# Side-chain replacements in a minibinder against riboflavin kinase

The target is a bacterial riboflavin kinase.

Target sequence: MQTVTGIITPHRGRGTRLGVPTINLPAPADIPDGVYAGYVQHQSNRYPAAVFVGAAITFGEQDRQIEAHIIDQTITLTGAVTIDLIKCIRPNQRFPNSEQLQQQMQSDIRVIKQCLQELSQNN

Starting binder sequence: NKKIKKKKLKLLKEFVEDVVESLEKSKDPDLKKLRKNLKKVLKEYDFEDPDKFDEVKKKVFDLLAQVEISPFTVKENYPYFSSPQ

This is the structural model for those sequences.
Amino acid sequence: MQTVTGIITPHRGRGTRLGVPTINLPAPADIPDGVYAGYVQHQSNRYPAAVFVGAAITFGEQDRQIEAHIIDQTITLTGAVTIDLIKCIRPNQRFPNSEQLQQQMQSDIRVIKQCLQELSQNN
Amino acid sequence: NKKIKKKKLKLLKEFVEDVVESLEKSKDPDLKKLRKNLKKVLKEYDFEDPDKFDEVKKKVFDLLAQVEISPFTVKENYPYFSSPQ
């Protein structure tokens, strides 16, 4: 398990206009690219999350990022967060079209939920 | 409905322009190619014609899906542009 801590500031305009609450932090060099089962910790809460590590589209940012999306919730967070990377579930992939990417992401969420549930039960 | 599509087409143009700008200094060959293809979309399509909205949207998001970048750009933004609201 690896952890990354950072500060989230509210995005103006574009984040609100696109309706996408994303958590983006610089990716340390020692964390391999991939899609991970993980958690976002914020204040006293810990949220199951899908975590992407790799090249990301950012406005004026570095090439590699950790992006976390809280599963099954539309919560916008600000301030200090900690991202726990629990298990890599697959490498990053290309898709022929956006529909296939979305289908894979739906499958990823199911896999991540099961992974985190099983690890929680075995402890 | 045409007014909603025209508004969303303007937002889509701005989104594509922002992606193109954010990729300007990328050294990754796949992201350089993405940038070039998105610039072609900006030239080839009339972003004032709401009848072209669905075609432009599909082209843009298919291009994004074809690289190994954050999948959340597509997952979170594509449904927003698909909604009639």
């Amino acid at each position: 398990m690896q952890t990354v801590t950072g500060i989230i500031t509210p995005h103006r305009g574009r984040g609100t206009r696109l309706g996408v609450p994303t958590i983006n932090l610089p990716a340390p060099a020692d964390i391999p690219d991939g899609v991970y089962a993980g958690y976002v910790q914020h204040q006293s809460n810990r949220y199951p999350a899908a975590v992407f590590v790799g090249a990301a589209i950012t406005f004026g940012e570095q090439d590699r990022q950790i992006e976390a999306h809280i599963i099954d919730q539309t919560i916008t967070l600000t301030g200090a967060v900690t991202i726990d990377l629990i298990k890599c579930i697959r490498p990053n992939q290309r898709f022929p079209n956006s529909e296939q990417l979305q289908q894979q992401m739906q499958s990823d969420i199911r896999v991540i939920k099961q992974c985190l549930q099983e690890l929680s039960q075995n402890n | 409905n045409k007014k909603i599509k025209k508004k969303k087409l303007k937002l889509l143009k701005e989104f594509v322009e922002d992606v193109v700008e954010s990729l300007e200094k990328s050294k990754d060959p796949d992201l350089k190619k993405l940038r070039k293809n998105l610039k072609k979309v900006l030239k080839e399509y009339d972003f004032e014609d709401p009848d072209k909205f669905d075609e432009v949207k599909k082209k843009v998001f298919d291009l994004l899906a074809q690289v190994e970048i954050s999948p959340f750009t597509v997952k979170e933004n594509y449904p927003y542009f698909s909604s009639p609201q």

All structures and binding outcomes described here are computed rather than measured.

## 1. Variant L11Y/Y78K

L11Y/Y78K ranks lower than the starting design, which is retained. In binder helix 4, Tyr78 lies against target Gln102 and hydrogen-bonds to target Glu99; lysine keeps neither contact. In helix 1, binder Leu11 has no steady partner, and tyrosine only grazes target Leu18. The binder also shifts. Losing the ring at 78 may be costly, but the replacements are not tested separately.

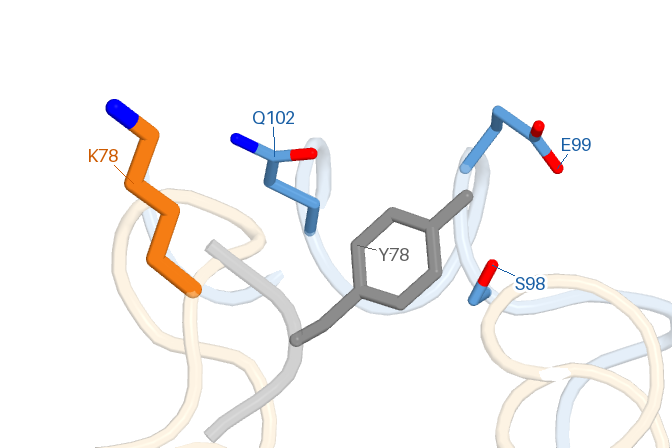
Y78K beside target Ser98, Glu99 and Gln102, with the old side chain gray, the new one orange and target residues blue. In every panel, a dashed line is a polar contact in that particular model; only those that persist from model to model count as bonds in the text.

## 2. Variant L11V/E14H/F61W/P71D

L11V/E14H/F61W/P71D gives a large predicted loss, and the binder cannot be placed reliably. In the starting design, binder Pro71 in helix 4 rests against target Phe52, Leu101 and Met105. Aspartate would put a charge in this hydrophobic patch, a plausible cause. The variant also replaces binder Glu14, which forms a salt bridge with target Arg17, so the blame may be shared.

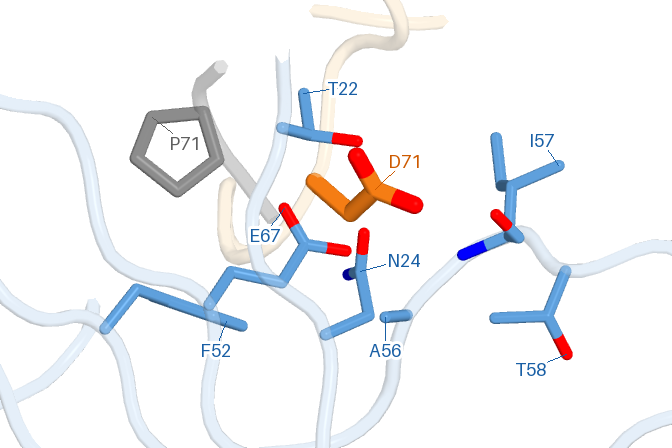
P71D laid onto the earlier pose, near target Phe52, Ala56, Ile57 and Glu67.

## 3. Variant A65S/N77K

A65S/N77K is strongly disfavored by the calculation. Binder Ala65 in helix 3 makes a backbone hydrogen bond with target Phe95 and touches target Asn97 and Leu101. Serine keeps these contacts and adds hydrogen bonds to the target backbone. Lysine, however, loosens binder Asn77's contact with target Leu18, and the backbone bond between binder Ser70 and target Ala55 disappears. New hydrogen bonds do not guarantee a better interface.

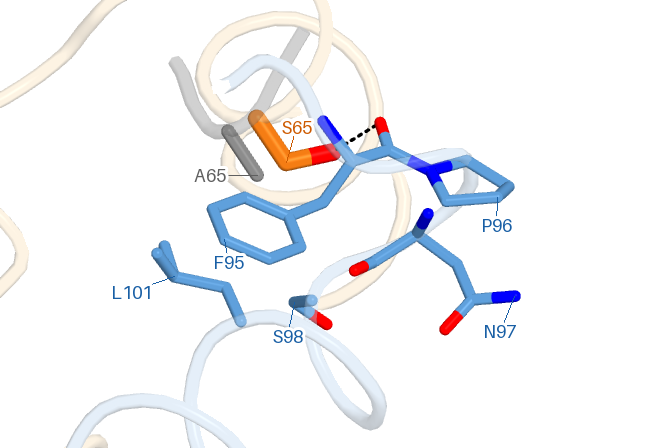
A65S beside target Phe95, Asn97 and Leu101.

## 4. Variant L11K/F15Y/E76I/N77D

With L11K/F15Y/E76I/N77D, the modelled interface deteriorates. Binder Lys11 reaches target Thr16, and Tyr15 preserves the aromatic contact with target Leu18. In helix 4, however, binder Glu76 and Asn77 lie against target Val20 and Leu18, whereas their replacements only skim that segment. The binder shifts and its Tyr78 disengages, suggesting a less well seated helix.

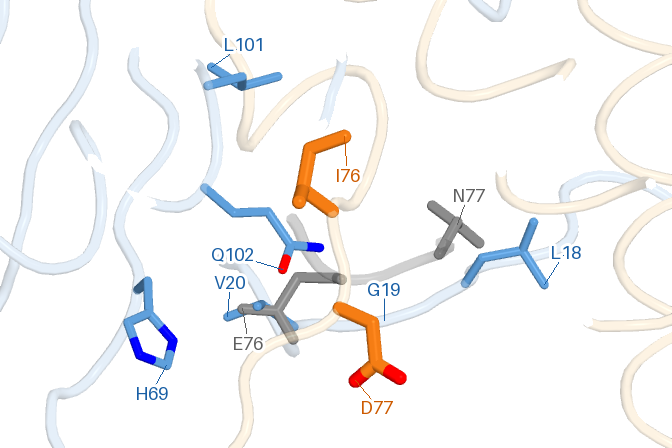
E76I/N77D near target Leu18, Gly19 and Val20.

## 5. Variant Q66L/F72Y

Q66L/F72Y is computed to be unfavorable. Binder Leu66 still touches target Pro96 but cannot reproduce glutamine's hydrogen bond to its backbone. Binder Tyr72 keeps phenylalanine's contacts with target Ala50, His69 and Met105 and bonds to target Asp108, while leaving target Phe52 and Glu67. Either replacement could account for the loss, and the starting design remains the best design so far.

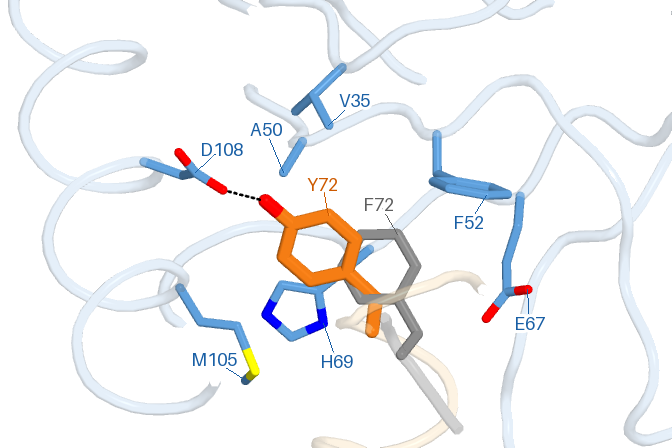
F72Y among target Ala50, Phe52, His69, Met105 and Asp108.

## 6. Variant E68R/E76N

E68R/E76N gives a predicted gain, and both replacements are carried forward. In the loop before helix 4, binder Arg68 lies along target Asn92, Gln93 and Arg94, as glutamate does, although it brings like charges together. Binder Asn76 exchanges simple contact with target Val20 for a hydrogen bond to its backbone. An amide can donate a hydrogen bond where a carboxylate cannot, which may help here. Binder Tyr78 loses its bond to target Glu99, so that bond appears dispensable.

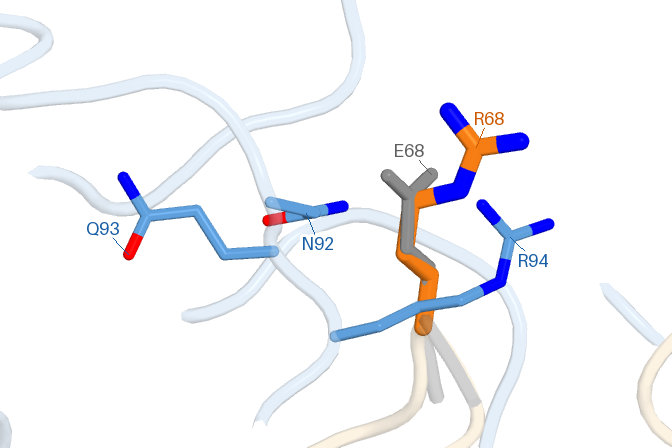
E68R alongside target Asn92, Gln93 and Arg94.

## 7. Variant S26T/R68E/I69L/P84N

S26T/R68E/I69L/P84N ranks lower than the best design so far. All four positions lie in binder loops. Thr26 lacks serine's hydrogen bond to target Asp63, and binder Asp28 and Leu31 no longer rest against that residue. Binder Glu68 and Leu69 keep their predecessors' partners, while position 84 stays unengaged. Disruption around target Asp63 is the most visible explanation; restoring a negative charge near target Arg94 does not rescue the variant.

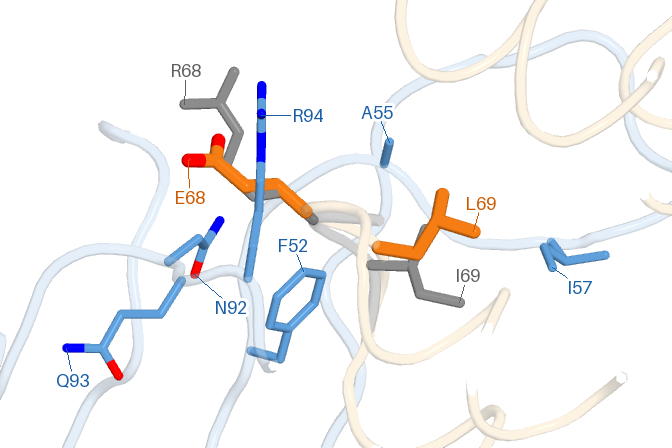
R68E/I69L with target Ala55, Ile57, Asn92, Gln93 and Arg94.

## 8. Variant L31Y/F61Y/F72E/T73I

The calculation strongly disfavors L31Y/F61Y/F72E/T73I and finds no dependable binding arrangement. Before replacement, binder Leu31 touches target Ala55 and Asp63, and binder Thr73 touches target Ile57. Binder Phe72 occupies a largely nonpolar site that also includes target Glu67. Glutamate there could suffer both burial and charge repulsion, though the other replacements may contribute.

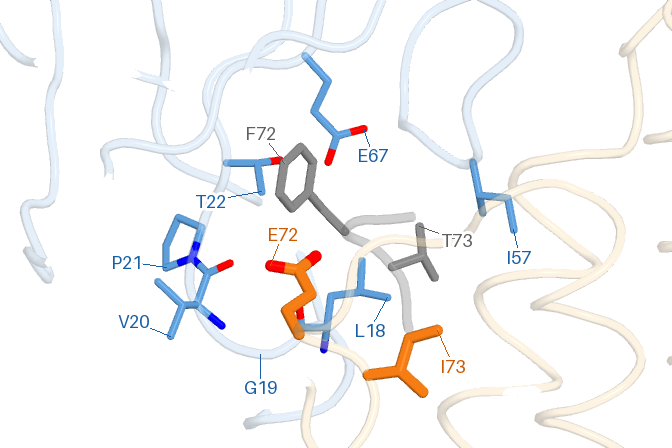
F72E/T73I laid onto the earlier pose, near target Pro21, Ile57 and Glu67.

## 9. Variant D18K/I69T

A large predicted loss follows D18K/I69T. Binder Ile69 fits against target Ala55 and Ile57, whereas the smaller, polar threonine makes only glancing contact. Binder Lys18 loses aspartate's light contact with target Arg14 and may be repelled by it. The binder shifts, and its loop from Ser26 to Asp28 loses its hydrogen bonds to target Asp63.

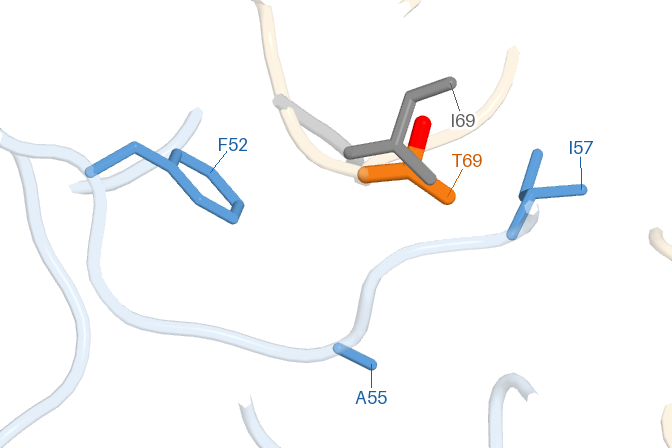
I69T beside target Phe52, Ala55 and Ile57.

## 10. Variant V19I

V19I is computed to be favorable and joins the best design so far. Both valine and isoleucine at this helix 1 position touch target Ile57, so no new partner explains the gain. The extra methylene group probably fills the space against that hydrophobic side chain more completely. Because the replacement is made alone, the improvement can be assigned to it.

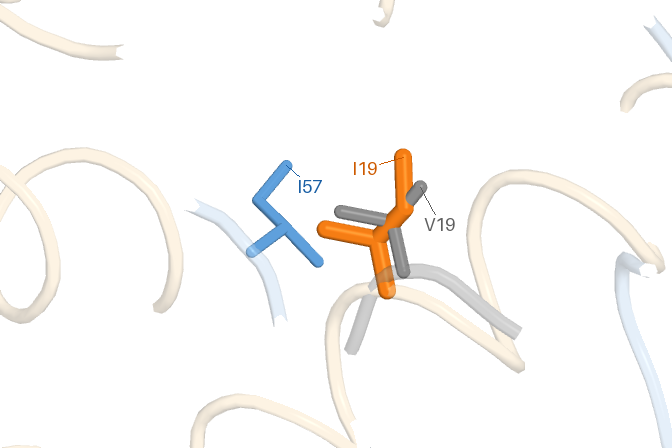
V19I next to target Ile57.

## 11. Variant A65R/N77Q

A65R/N77Q ranks far lower, with no reliable placement of the binder. Binder Ala65 sits close enough to bond backbone to backbone with target Phe95, probably leaving little room for arginine. Binder Asn77 only brushes target Leu18 and Gly19. Crowding at 65 is therefore a reasonable inference, although both variants that alter it also alter 77.

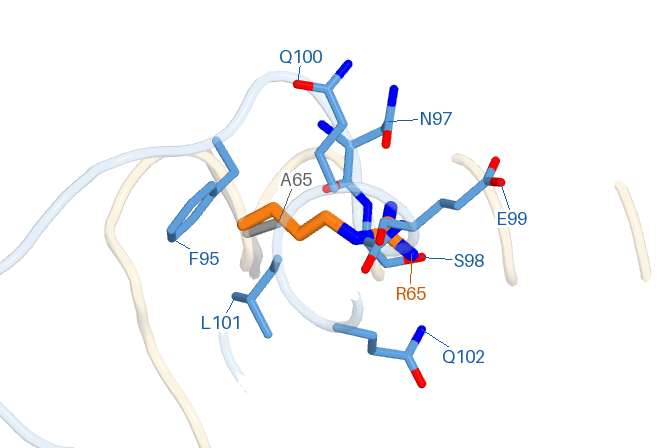
A65R laid onto the earlier pose, among target Phe95, Asn97 and Leu101.

## 12. Variant S70N

S70N produces a predicted loss. Like binder Ser70, asparagine touches target Phe52 and hydrogen-bonds to target Glu67. It gives up the contact with target Ala56 and the backbone bond to target Ala55, however, and the binder's loop bonds to target Asp63 also vanish. The larger side chain seems to prevent the close backbone approach that serine allows.

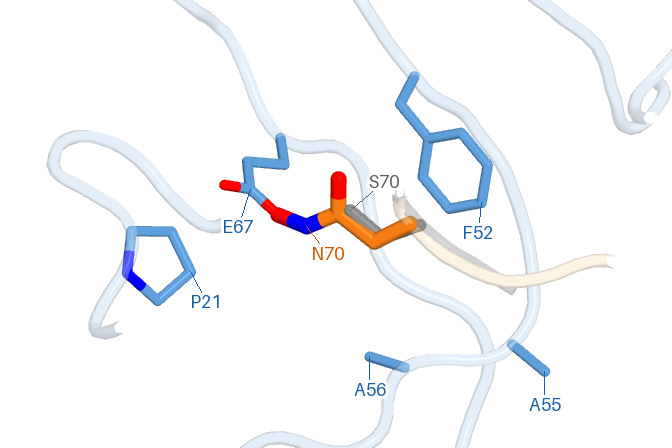
S70N with target Phe52, Ala55, Ala56 and Glu67.

## 13. Variant F15Y/S70Q/V74I/Y78L

F15Y/S70Q/V74I/Y78L is computed to be highly unfavorable, and its contacts cannot be assigned with confidence. Every replaced residue belongs to the interface: binder Phe15 meets target Leu18, binder Val74 meets target Leu101 and Gln102, and binder Tyr78 also meets Gln102. Glutamine at binder position 70 is longer than the already disfavored asparagine, making it a likely but unproven contributor.

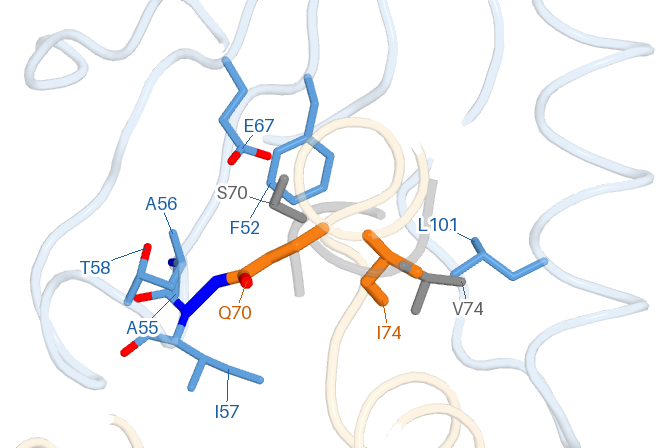
S70Q/V74I with target Phe52, Ala55, Glu67 and Leu101.

## 14. Variant L11E/K33E/F72L/N77A

With L11E/K33E/F72L/N77A, the modelled interface improves, and all four replacements are kept. Binder Leu72 retains target Glu67 and His69, gives up the ring's contacts with target Ala50, Phe52 and Met105, and reaches target Pro21. Binder Lys75 now also touches target His69. Binder positions 11 and 33 have no steady partners before or after, and Ala77 drops asparagine's faint contacts. A smaller hydrophobe at 72 may seat helix 4 better, but its effect is not isolated.

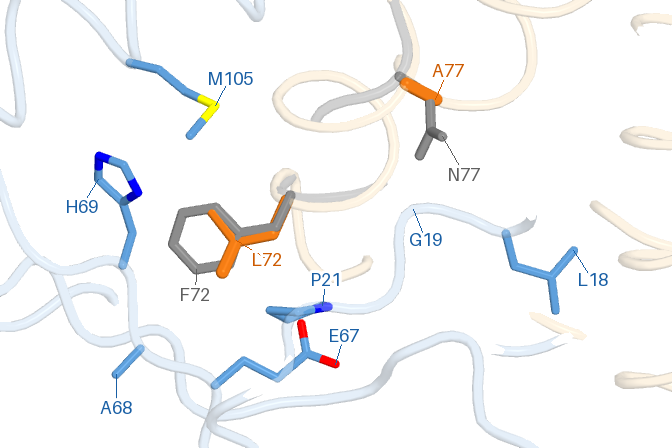
F72L/N77A near target Leu18, Pro21, Glu67 and His69.

## 15. Variant E14M

E14M leaves the ranking essentially unchanged and is not adopted. By this stage, binder Glu14 has no steady target contact, and methionine only grazes target Arg17. The position appears peripheral despite its salt bridge in the starting design.

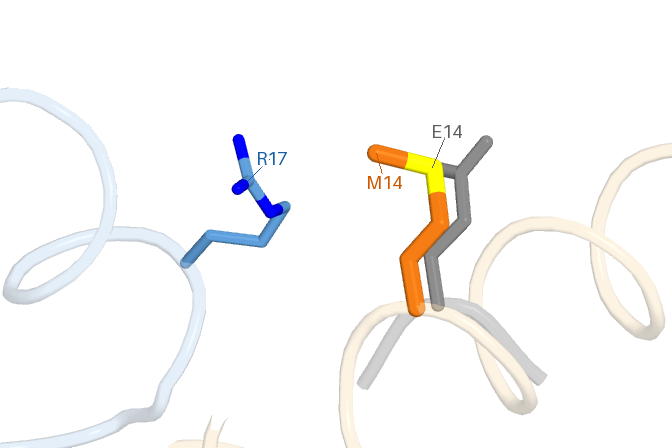
E14M near target Arg17.

## 16. Variant L72W

L72W brings a large predicted loss. Tryptophan leaves target Pro21 and extends to target Ala50, Met105 and Ile109. Elsewhere, binder Asp18 loses its salt bridge to target Arg14, and binder Ser26 and Lys27 lose their bonds to target Asp63. The bulky ring appears to gain local contact at the expense of the wider fit.

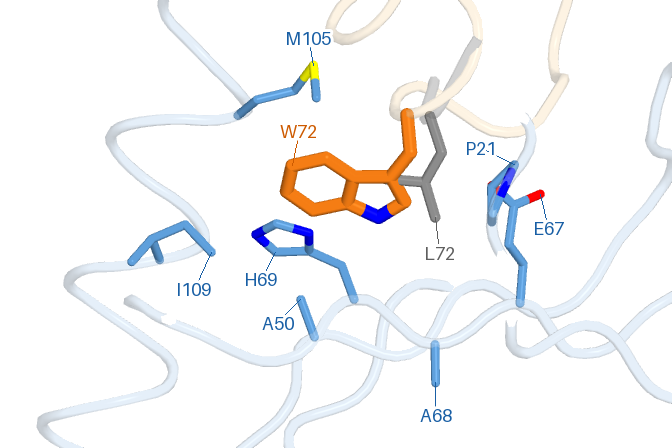
L72W among target Pro21, Ala50, His69, Met105 and Ile109.

## What the predictions favor

The best design overall is variant 14, which carries L11E/V19I/K33E/E68R/F72L/E76N/N77A and ranks far higher than the start, with a confidently predicted interface.

Final binder sequence: NKKIKKKKLKELKEFVEDIVESLEKSKDPDLKELRKNLKKVLKEYDFEDPDKFDEVKKKVFDLLAQVRISPLTVKNAYPYFSSPQ

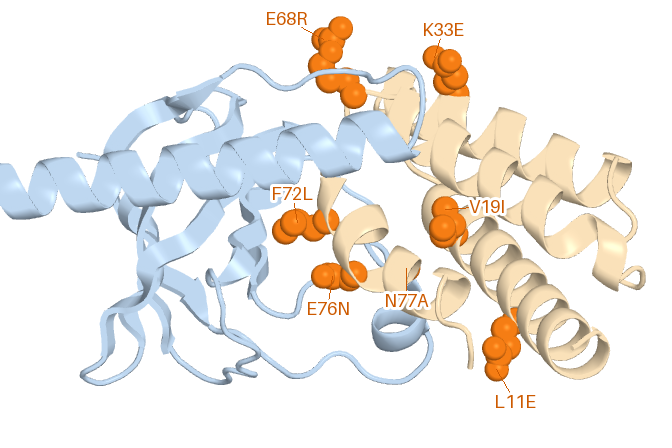
The final complex, with the target pale blue, the binder pale orange and side chains that differ from the start as orange spheres.

Binder residues 65 to 78 carry much of the modelled interface. The predictions favor small residues where the backbones meet: Ser70 against target Ala55 and, less certainly, Ala65 against target Phe95. They favor fitted hydrophobic side chains nearby: Ile19 and Ile69 against target Ile57, Pro71 against target Phe52, Leu101 and Met105, and Leu72 against target Pro21 and His69.

Around this core, favored designs keep binder Asp18 near target Arg14, Ser26 bonded to target Asp63, and Tyr78 against target Gln102. Binder Arg68 and Asn76 are favored as a pair.

The calculations argue most directly against enlarging binder Ser70 or placing tryptophan at 72. Combined replacements also suggest avoiding acidic residues at 71 and 72, a polar residue at 69 and bulk at 65.